The target, an alanyl-transfer RNA synthetase family domain-containing protein from Paenibacillus dendrobii: MQNPNIDYGGRLERVATALNGDKDIYNTAFFLNPKKKLMELSGKQYTDVLKSFRIILDHVRAATFLINDGAEPANSDAGYITRRLLRRAIRAGKKIGIQGSFVGELSEVYIDEATAYEDLIGNKKKVIEIVNKEENLFYRTLQQGEFEIQNILRIRVKLQVQMPFVFTKHMGFPWS

The starting design, a 64-residue minibinder: MMTPEQQALLERMKQAFKRKYAYTDDERFYLGDFEDLDEDGDSLSPKQLAIARRIVARINADEQ

The target site is rich in positive charge, with K51, R83, R84, R87, R88, R91 and K95 on helices. It also includes Y80, loop residues N75 and S76, and a less polar patch around G145, I149, I152 and P174. The starting binder meets it mainly through its acidic second helix.

All structures and binding effects here are computed estimates, not measurements. Each mutant is made from the running best and compared with it.

Does K47Y damage the interface? No, binding likely holds about level. In the binder's third helix, K47 has no steady contact, while tyrosine rests against the target's G145 in a shifted pose. Glycine leaves room for a ring, but this contact brings no clear gain, so the starting design stays.

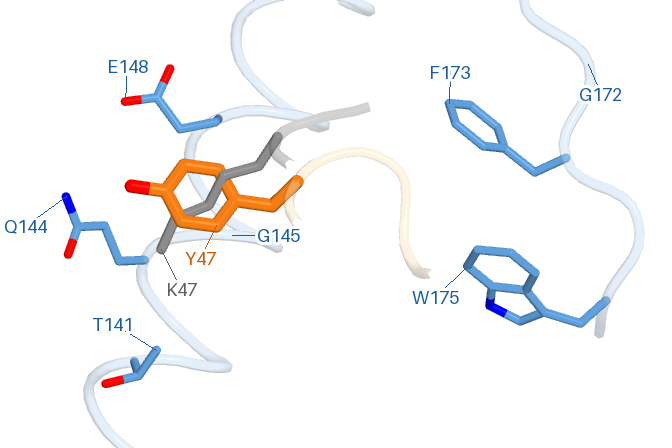
K47Y near target G145 and E148, with the old side chain gray, the new one orange and target residues blue. Throughout, dashed lines are the polar contacts of just the one model drawn; the description keeps to bonds found in a majority of the models.

Would Q7L/F29M compromise the binder's hold? Unlikely; the hold would probably tighten greatly. Position 7, in the first helix, makes no steady contact as either residue. In the second helix, methionine keeps F29's contacts with target N75, Y80 and R83 but leaves R84. The pose shifts, and binder D33 gains a salt bridge to R87. A flexible chain may settle here more easily than a rigid ring, though Q7L could also contribute. Both substitutions enter the running best.

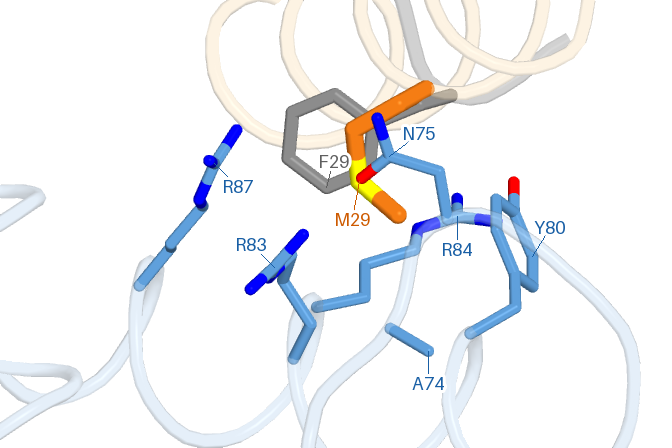
F29M among target N75, Y80, R83 and R84.

Does R28F/D33E weaken or strengthen the grip? It is predicted to weaken it sharply. In the running best, second-helix residues R28 and D33 lie against target Y80 and pair with R87, respectively. The mutant has no reliable placement, so its contacts cannot tell us which substitution is responsible. It is dropped.

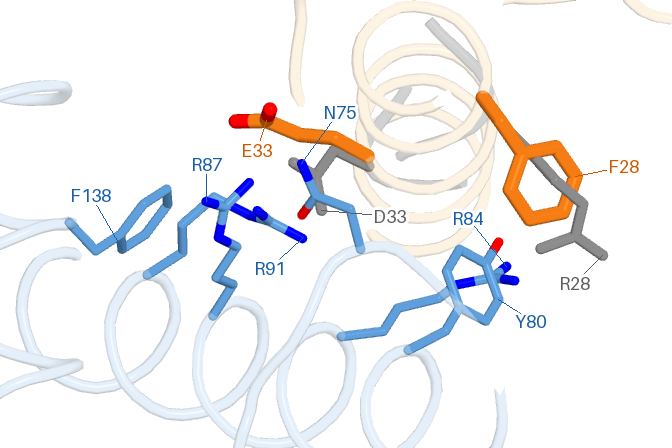
R28F/D33E with target Y80, R84, R87 and R91.

Is the effect of D33E/K47Y on affinity positive, negative or null? Positive, in the prediction. E33 keeps the salt bridge to target R87. Where K47 only grazes G145, tyrosine lies against both G145 and I149, and the pose shifts. The ring plausibly suits this less polar patch, although it gave no clear gain in the starting design and its share here is uncertain. Both substitutions are kept. Since E33 is tolerated here, R28F becomes the likelier culprit in the previous mutant.

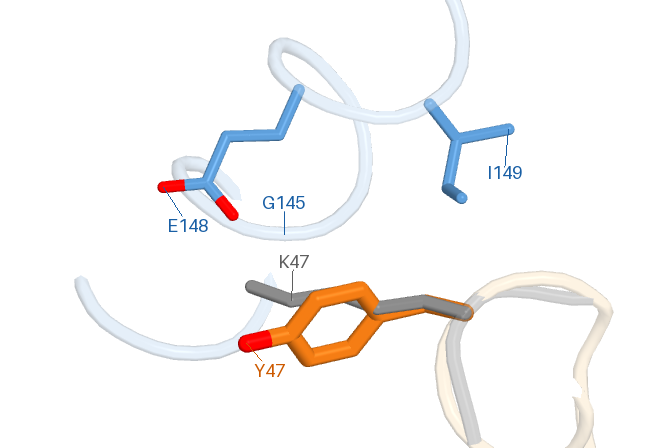
K47Y beside target G145, E148 and I149.

Does E39D harm the interface? No, predicted binding is about the same. The pose shifts, but this second-helix position keeps its backbone hydrogen bond to target K51. A bond through the backbone may care little about side-chain length. The running best retains E39.

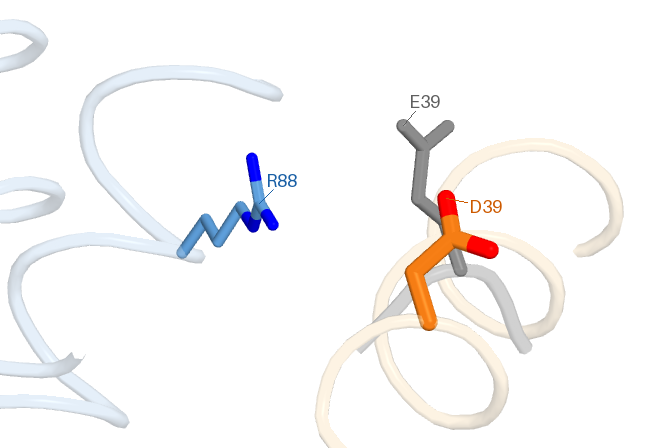
E39D near target R88.

Would D36N/D40N loosen the hold? Yes, probably severely. In the second helix, D36 lies against target R84 and R88 and forms a salt bridge with R84. D40 pairs with R88 and makes a backbone hydrogen bond to K95. Asparagine keeps roughly the same shape without the charge, and the mutant cannot be placed with confidence. This suggests that charge matters at one or both positions, and the aspartates stay.

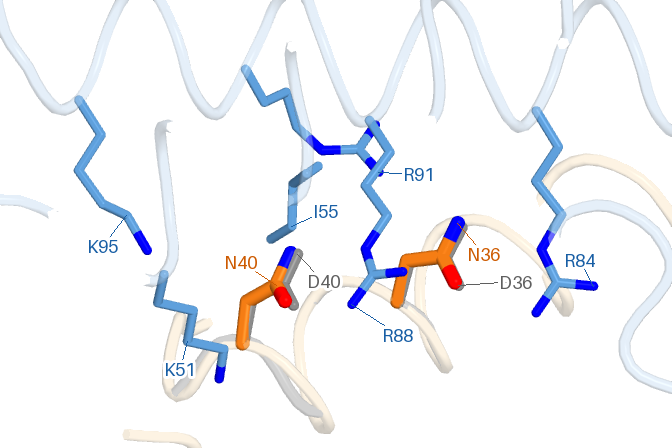
D36N/D40N facing target R84, R88, R91 and K95.

Is the grip weaker or stronger with M29F/Y47K? Much weaker, by prediction. Phenylalanine adds target R84 and R87 to methionine's contacts, while lysine gives up G145 and I149 and only brushes T141. As the pose shifts, binder D25 loses its contact with N75, E35 its salt bridge to R84, and D36 its packing against R84. A residue can evidently touch more of the target while its neighbours lose out. Either reversion could be responsible, and neither is kept.

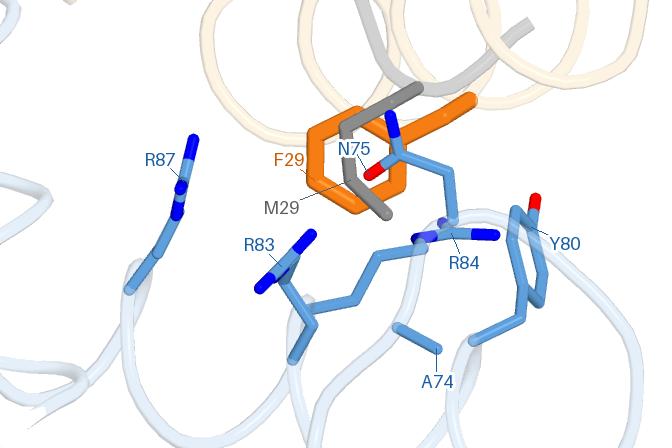
M29F among target N75, Y80, R83, R84 and R87.

Is the effect of A50L on affinity positive, negative or null? The predicted effect is positive. In the third helix, A50 has no steady contact, whereas leucine lightly touches target I149, I152 and P174. The pose shifts, bringing binder P46 against I149 and Y47 against E148. Leucine's own contacts are slight, so it may help by seating the helix better on this hydrophobic patch. A50L joins the running best.

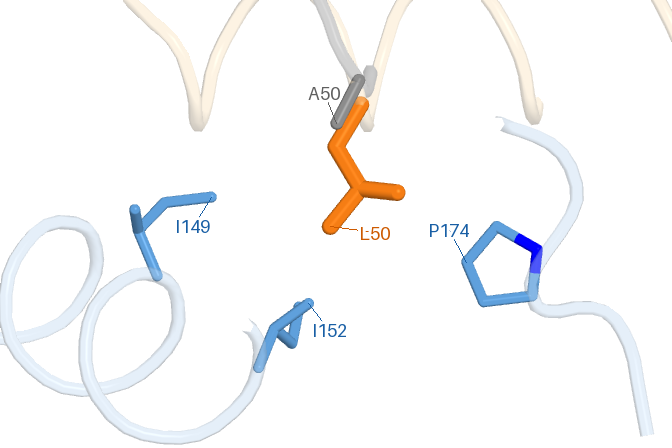
A50L near target I149, I152 and P174.

Does D25N/D40N damage the interface? Yes, binding likely suffers badly. D25, early in the second helix, normally rests on target N75 and S76, and D40 pairs with R88. With both charges removed, no dependable binding arrangement emerges. D40N has now appeared in two failing pairs, which casts suspicion on it without isolating it. The mutant is set aside.

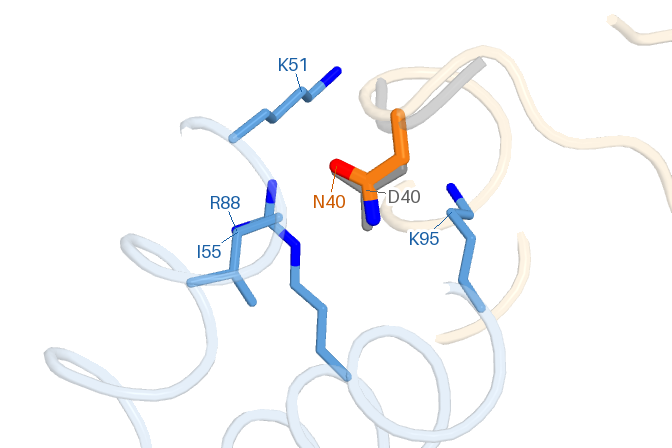
D40N with target K51, I55, R88 and K95.

Would G32D/Y47H compromise the hold? Yes, likely by a wide margin. G32, in the second helix, hydrogen bonds to target R84 through its backbone, and Y47 covers G145, E148 and I149. The mutant's position on the target is uncertain. Aspartate might crowd the close approach that glycine allows, or the smaller histidine might cover the patch poorly. Neither is adopted.

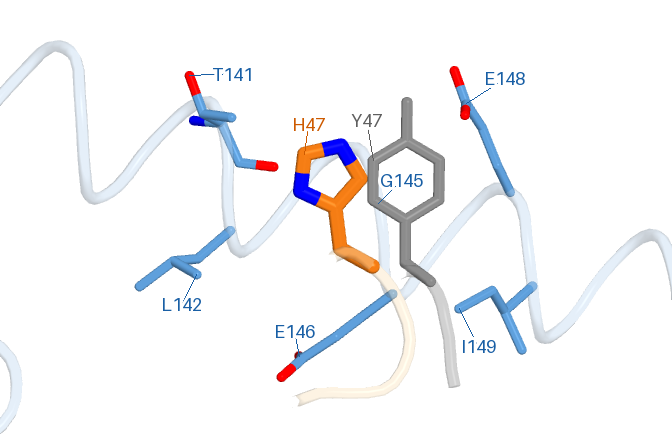
Y47H near target G145, E148 and I149.

Does D40Y/L50M weaken or strengthen the grip? It is expected to weaken it greatly. Tyrosine replaces the acid that pairs with target R88, and methionine replaces the leucine near I149, I152 and P174. No trustworthy complex results. Methionine is the milder change, so lost charge or added bulk at position 40 seems the likelier cause. The running best stands.

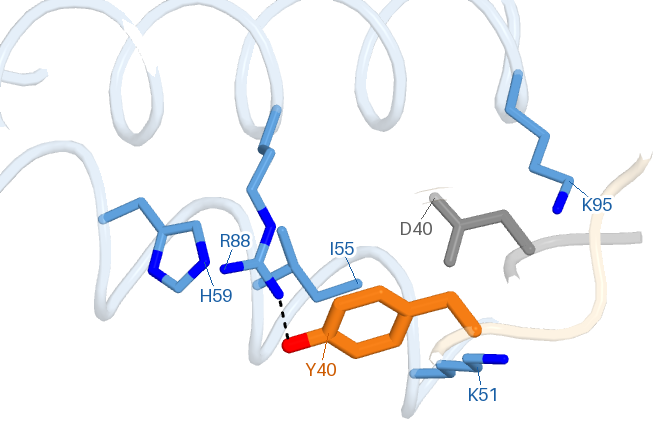
D40Y with target K51, R88 and K95.

Is the effect of M29K/Y47L on affinity positive, negative or null? Strongly negative, as modelled. Lysine puts a positive charge where M29 nestles against target N75, Y80 and R83, and leucine removes the ring lying over G145 and I149. Repulsion from R83 is plausible, but the mutant is too uncertainly placed to show it. Both substitutions are discarded.

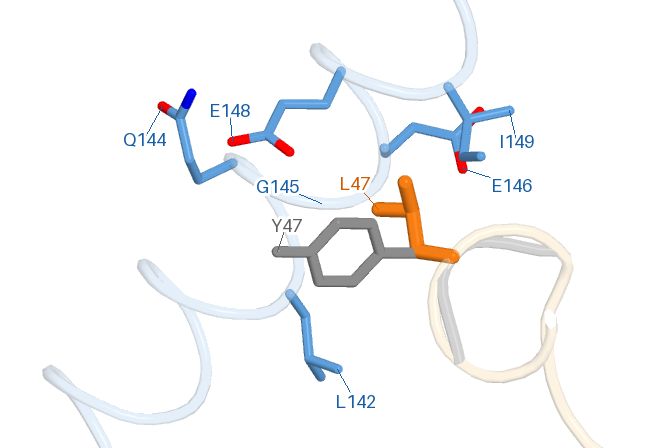
Y47L near target G145, E148 and I149.

Does D26E/E33L hurt the interface? Yes, binding likely falls steeply. D26, in the second helix, hydrogen bonds to target N75, and E33 by now forms salt bridges with both R87 and R91. The mutant finds no convincing fit. Leucine cannot pair with those arginines, which may explain the loss, though the longer acid at 26 could add to it. The running best is unchanged.

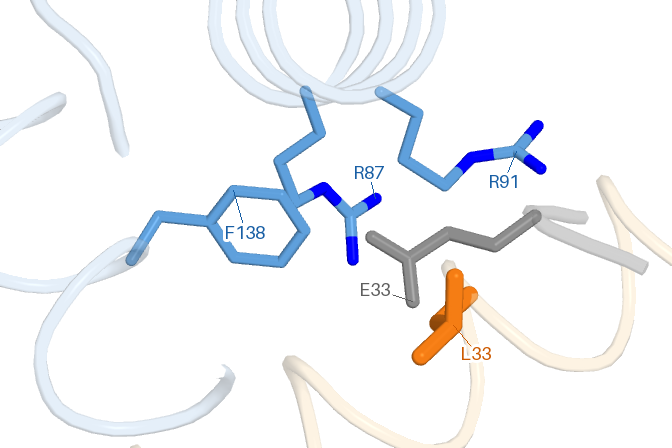
E33L facing target R87, R91 and F138.

Would E33Q/L37W undermine the hold? Yes, probably drastically. Glutamine removes the charge that engages target R87 and R91. One helical turn along, tryptophan adds bulk where L37 leans on R91. Either could disturb this part of the site, and no reliable structure is available to separate them. E33 and L37 stay.

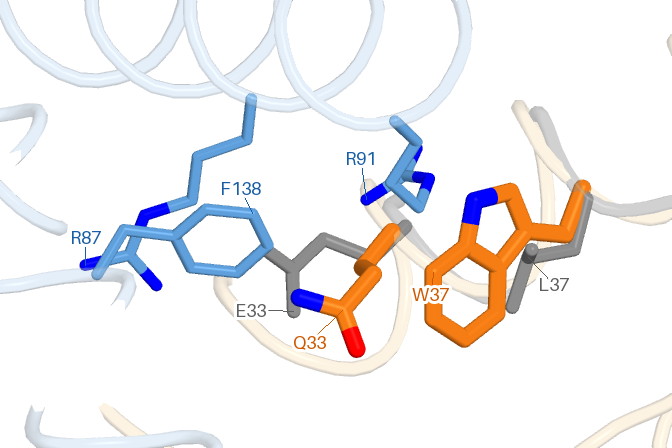
E33Q/L37W with target R87, R91 and F138.

Is the grip weaker or stronger with D36E/R53L? It is predicted to be far weaker. E36 keeps aspartate's contacts with target R84 and R88 and adds a salt bridge to R91. Position 53, in the third helix, has no steady contact before or after. Meanwhile, binder E33 loses its bridge to R87, E35 its bridge to R84, and D40 its backbone bond to K95. The longer acid may upset the surrounding network, or R53L may affect the binder's own fold. The pair is rejected.

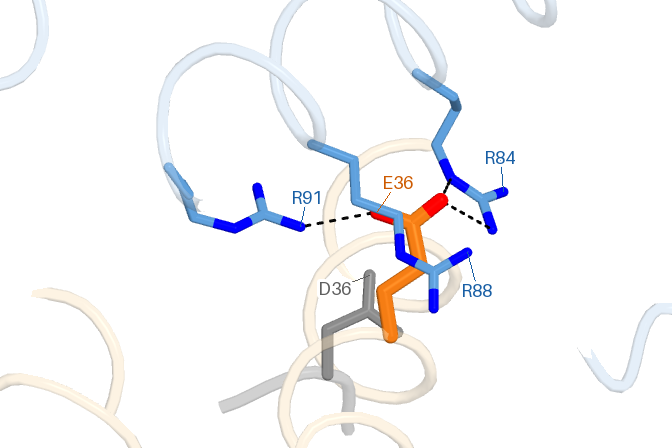
D36E among target R84, R88 and R91.

Is the effect of E33D/Y47N on affinity positive, negative or null? Negative, according to the prediction. D33 preserves the salt bridges to target R87 and R91, but asparagine only skims G145 and E148 and no longer reaches I149. The contacts point toward loss of the ring as the cause, although the shorter acid may contribute. Neither is carried forward.

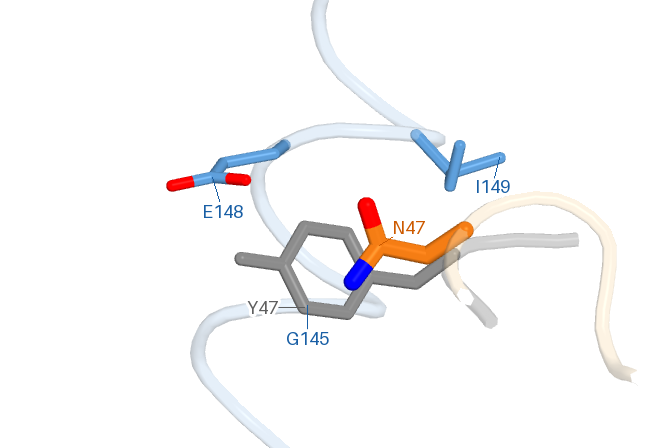
Y47N beside target G145, E148 and I149.

Does E35L damage the interface? No, binding likely holds. Leucine trades this second-helix residue's salt bridge to target R84 for a faint touch, while binder R54 gains a bridge to E148. The E35 bridge appears dispensable, perhaps because D36 also serves R84 or because the new pair compensates. With no clear gain, E35 stays.

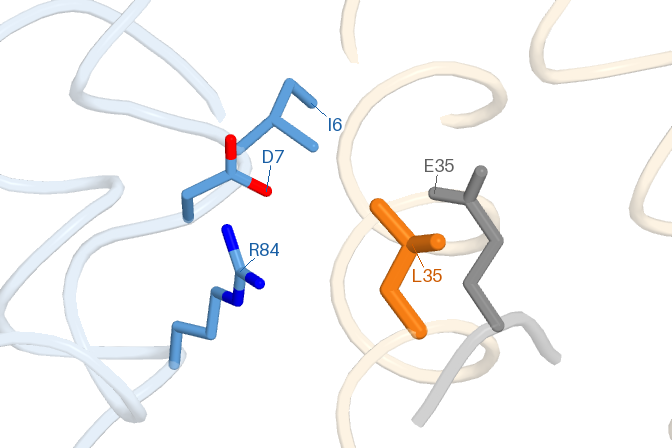
E35L near target I6, D7 and R84.

Would D25L/D26E compromise the hold? Yes, it would likely loosen. L25 keeps contact with target S76 but loses N75, and E26 only grazes N75 where aspartate made a hydrogen bond. Binder E33 comes to lie against R91 but loses its bridge to R87. Poorer anchoring at the N75 loop may be the reason, and the mutant is not kept.

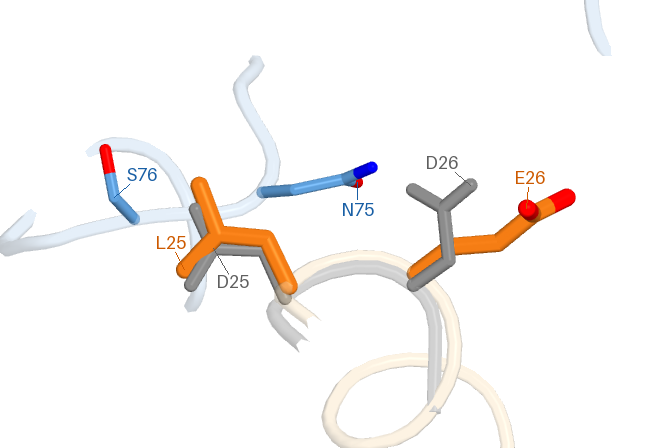
D25L/D26E beside target N75 and S76.

Does D26Q weaken or strengthen the grip? Neither; the predicted grip is essentially unchanged. Glutamine preserves the hydrogen bond to target N75, suggesting that this position can do without its charge and tolerate a longer side chain. The running best keeps D26.

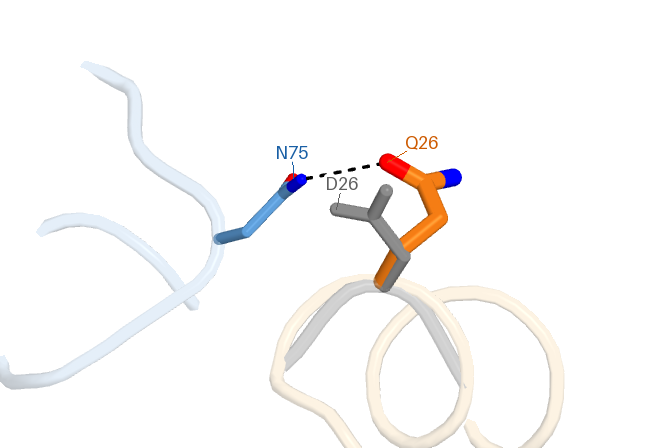
D26Q beside target N75.

The best design overall carries Q7L/F29M/D33E/K47Y/A50L. It is predicted to bind far better than the start, with a confidently modelled interface.

Its sequence: MMTPEQLALLERMKQAFKRKYAYTDDERMYLGEFEDLDEDGDSLSPYQLLIARRIVARINADEQ

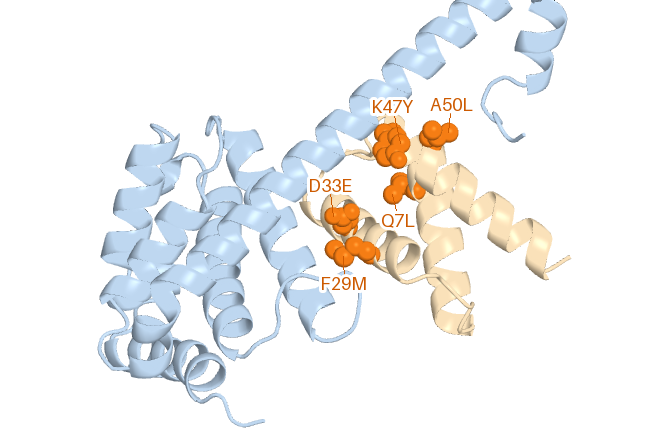
The final complex, with the target pale blue, the binder pale orange and side chains that differ from the start as orange spheres.

The predictions favor an acidic second helix laid along the target's basic residues. Binder E33 pairs with R87 and R91, D36 with R84, D40 with R88, and loop residue D42 with K95. G32 bonds to R84 through its backbone, and L37 rests on R91. Near the target's N75 and Y80, the favored arrangement is D25, a hydrogen-bonding aspartate or glutamine at 26, and a flexible, uncharged methionine at 29. On the third helix, tyrosine at 47 and leucine at 50, alongside P46, suit the patch around the target's G145 and I149. Binder positions 35 and 39 are more forgiving, accepting leucine and aspartate respectively.

The same predictions argue against removing the charge at binder positions 33, 36 or 40, lengthening D36, enlarging G32 or L37, replacing R28 with phenylalanine, putting phenylalanine or lysine at 29, or giving up Y47. These warnings all come from paired substitutions, so each is less certain individually. An added contact is best judged by whether the neighbouring salt bridges survive it.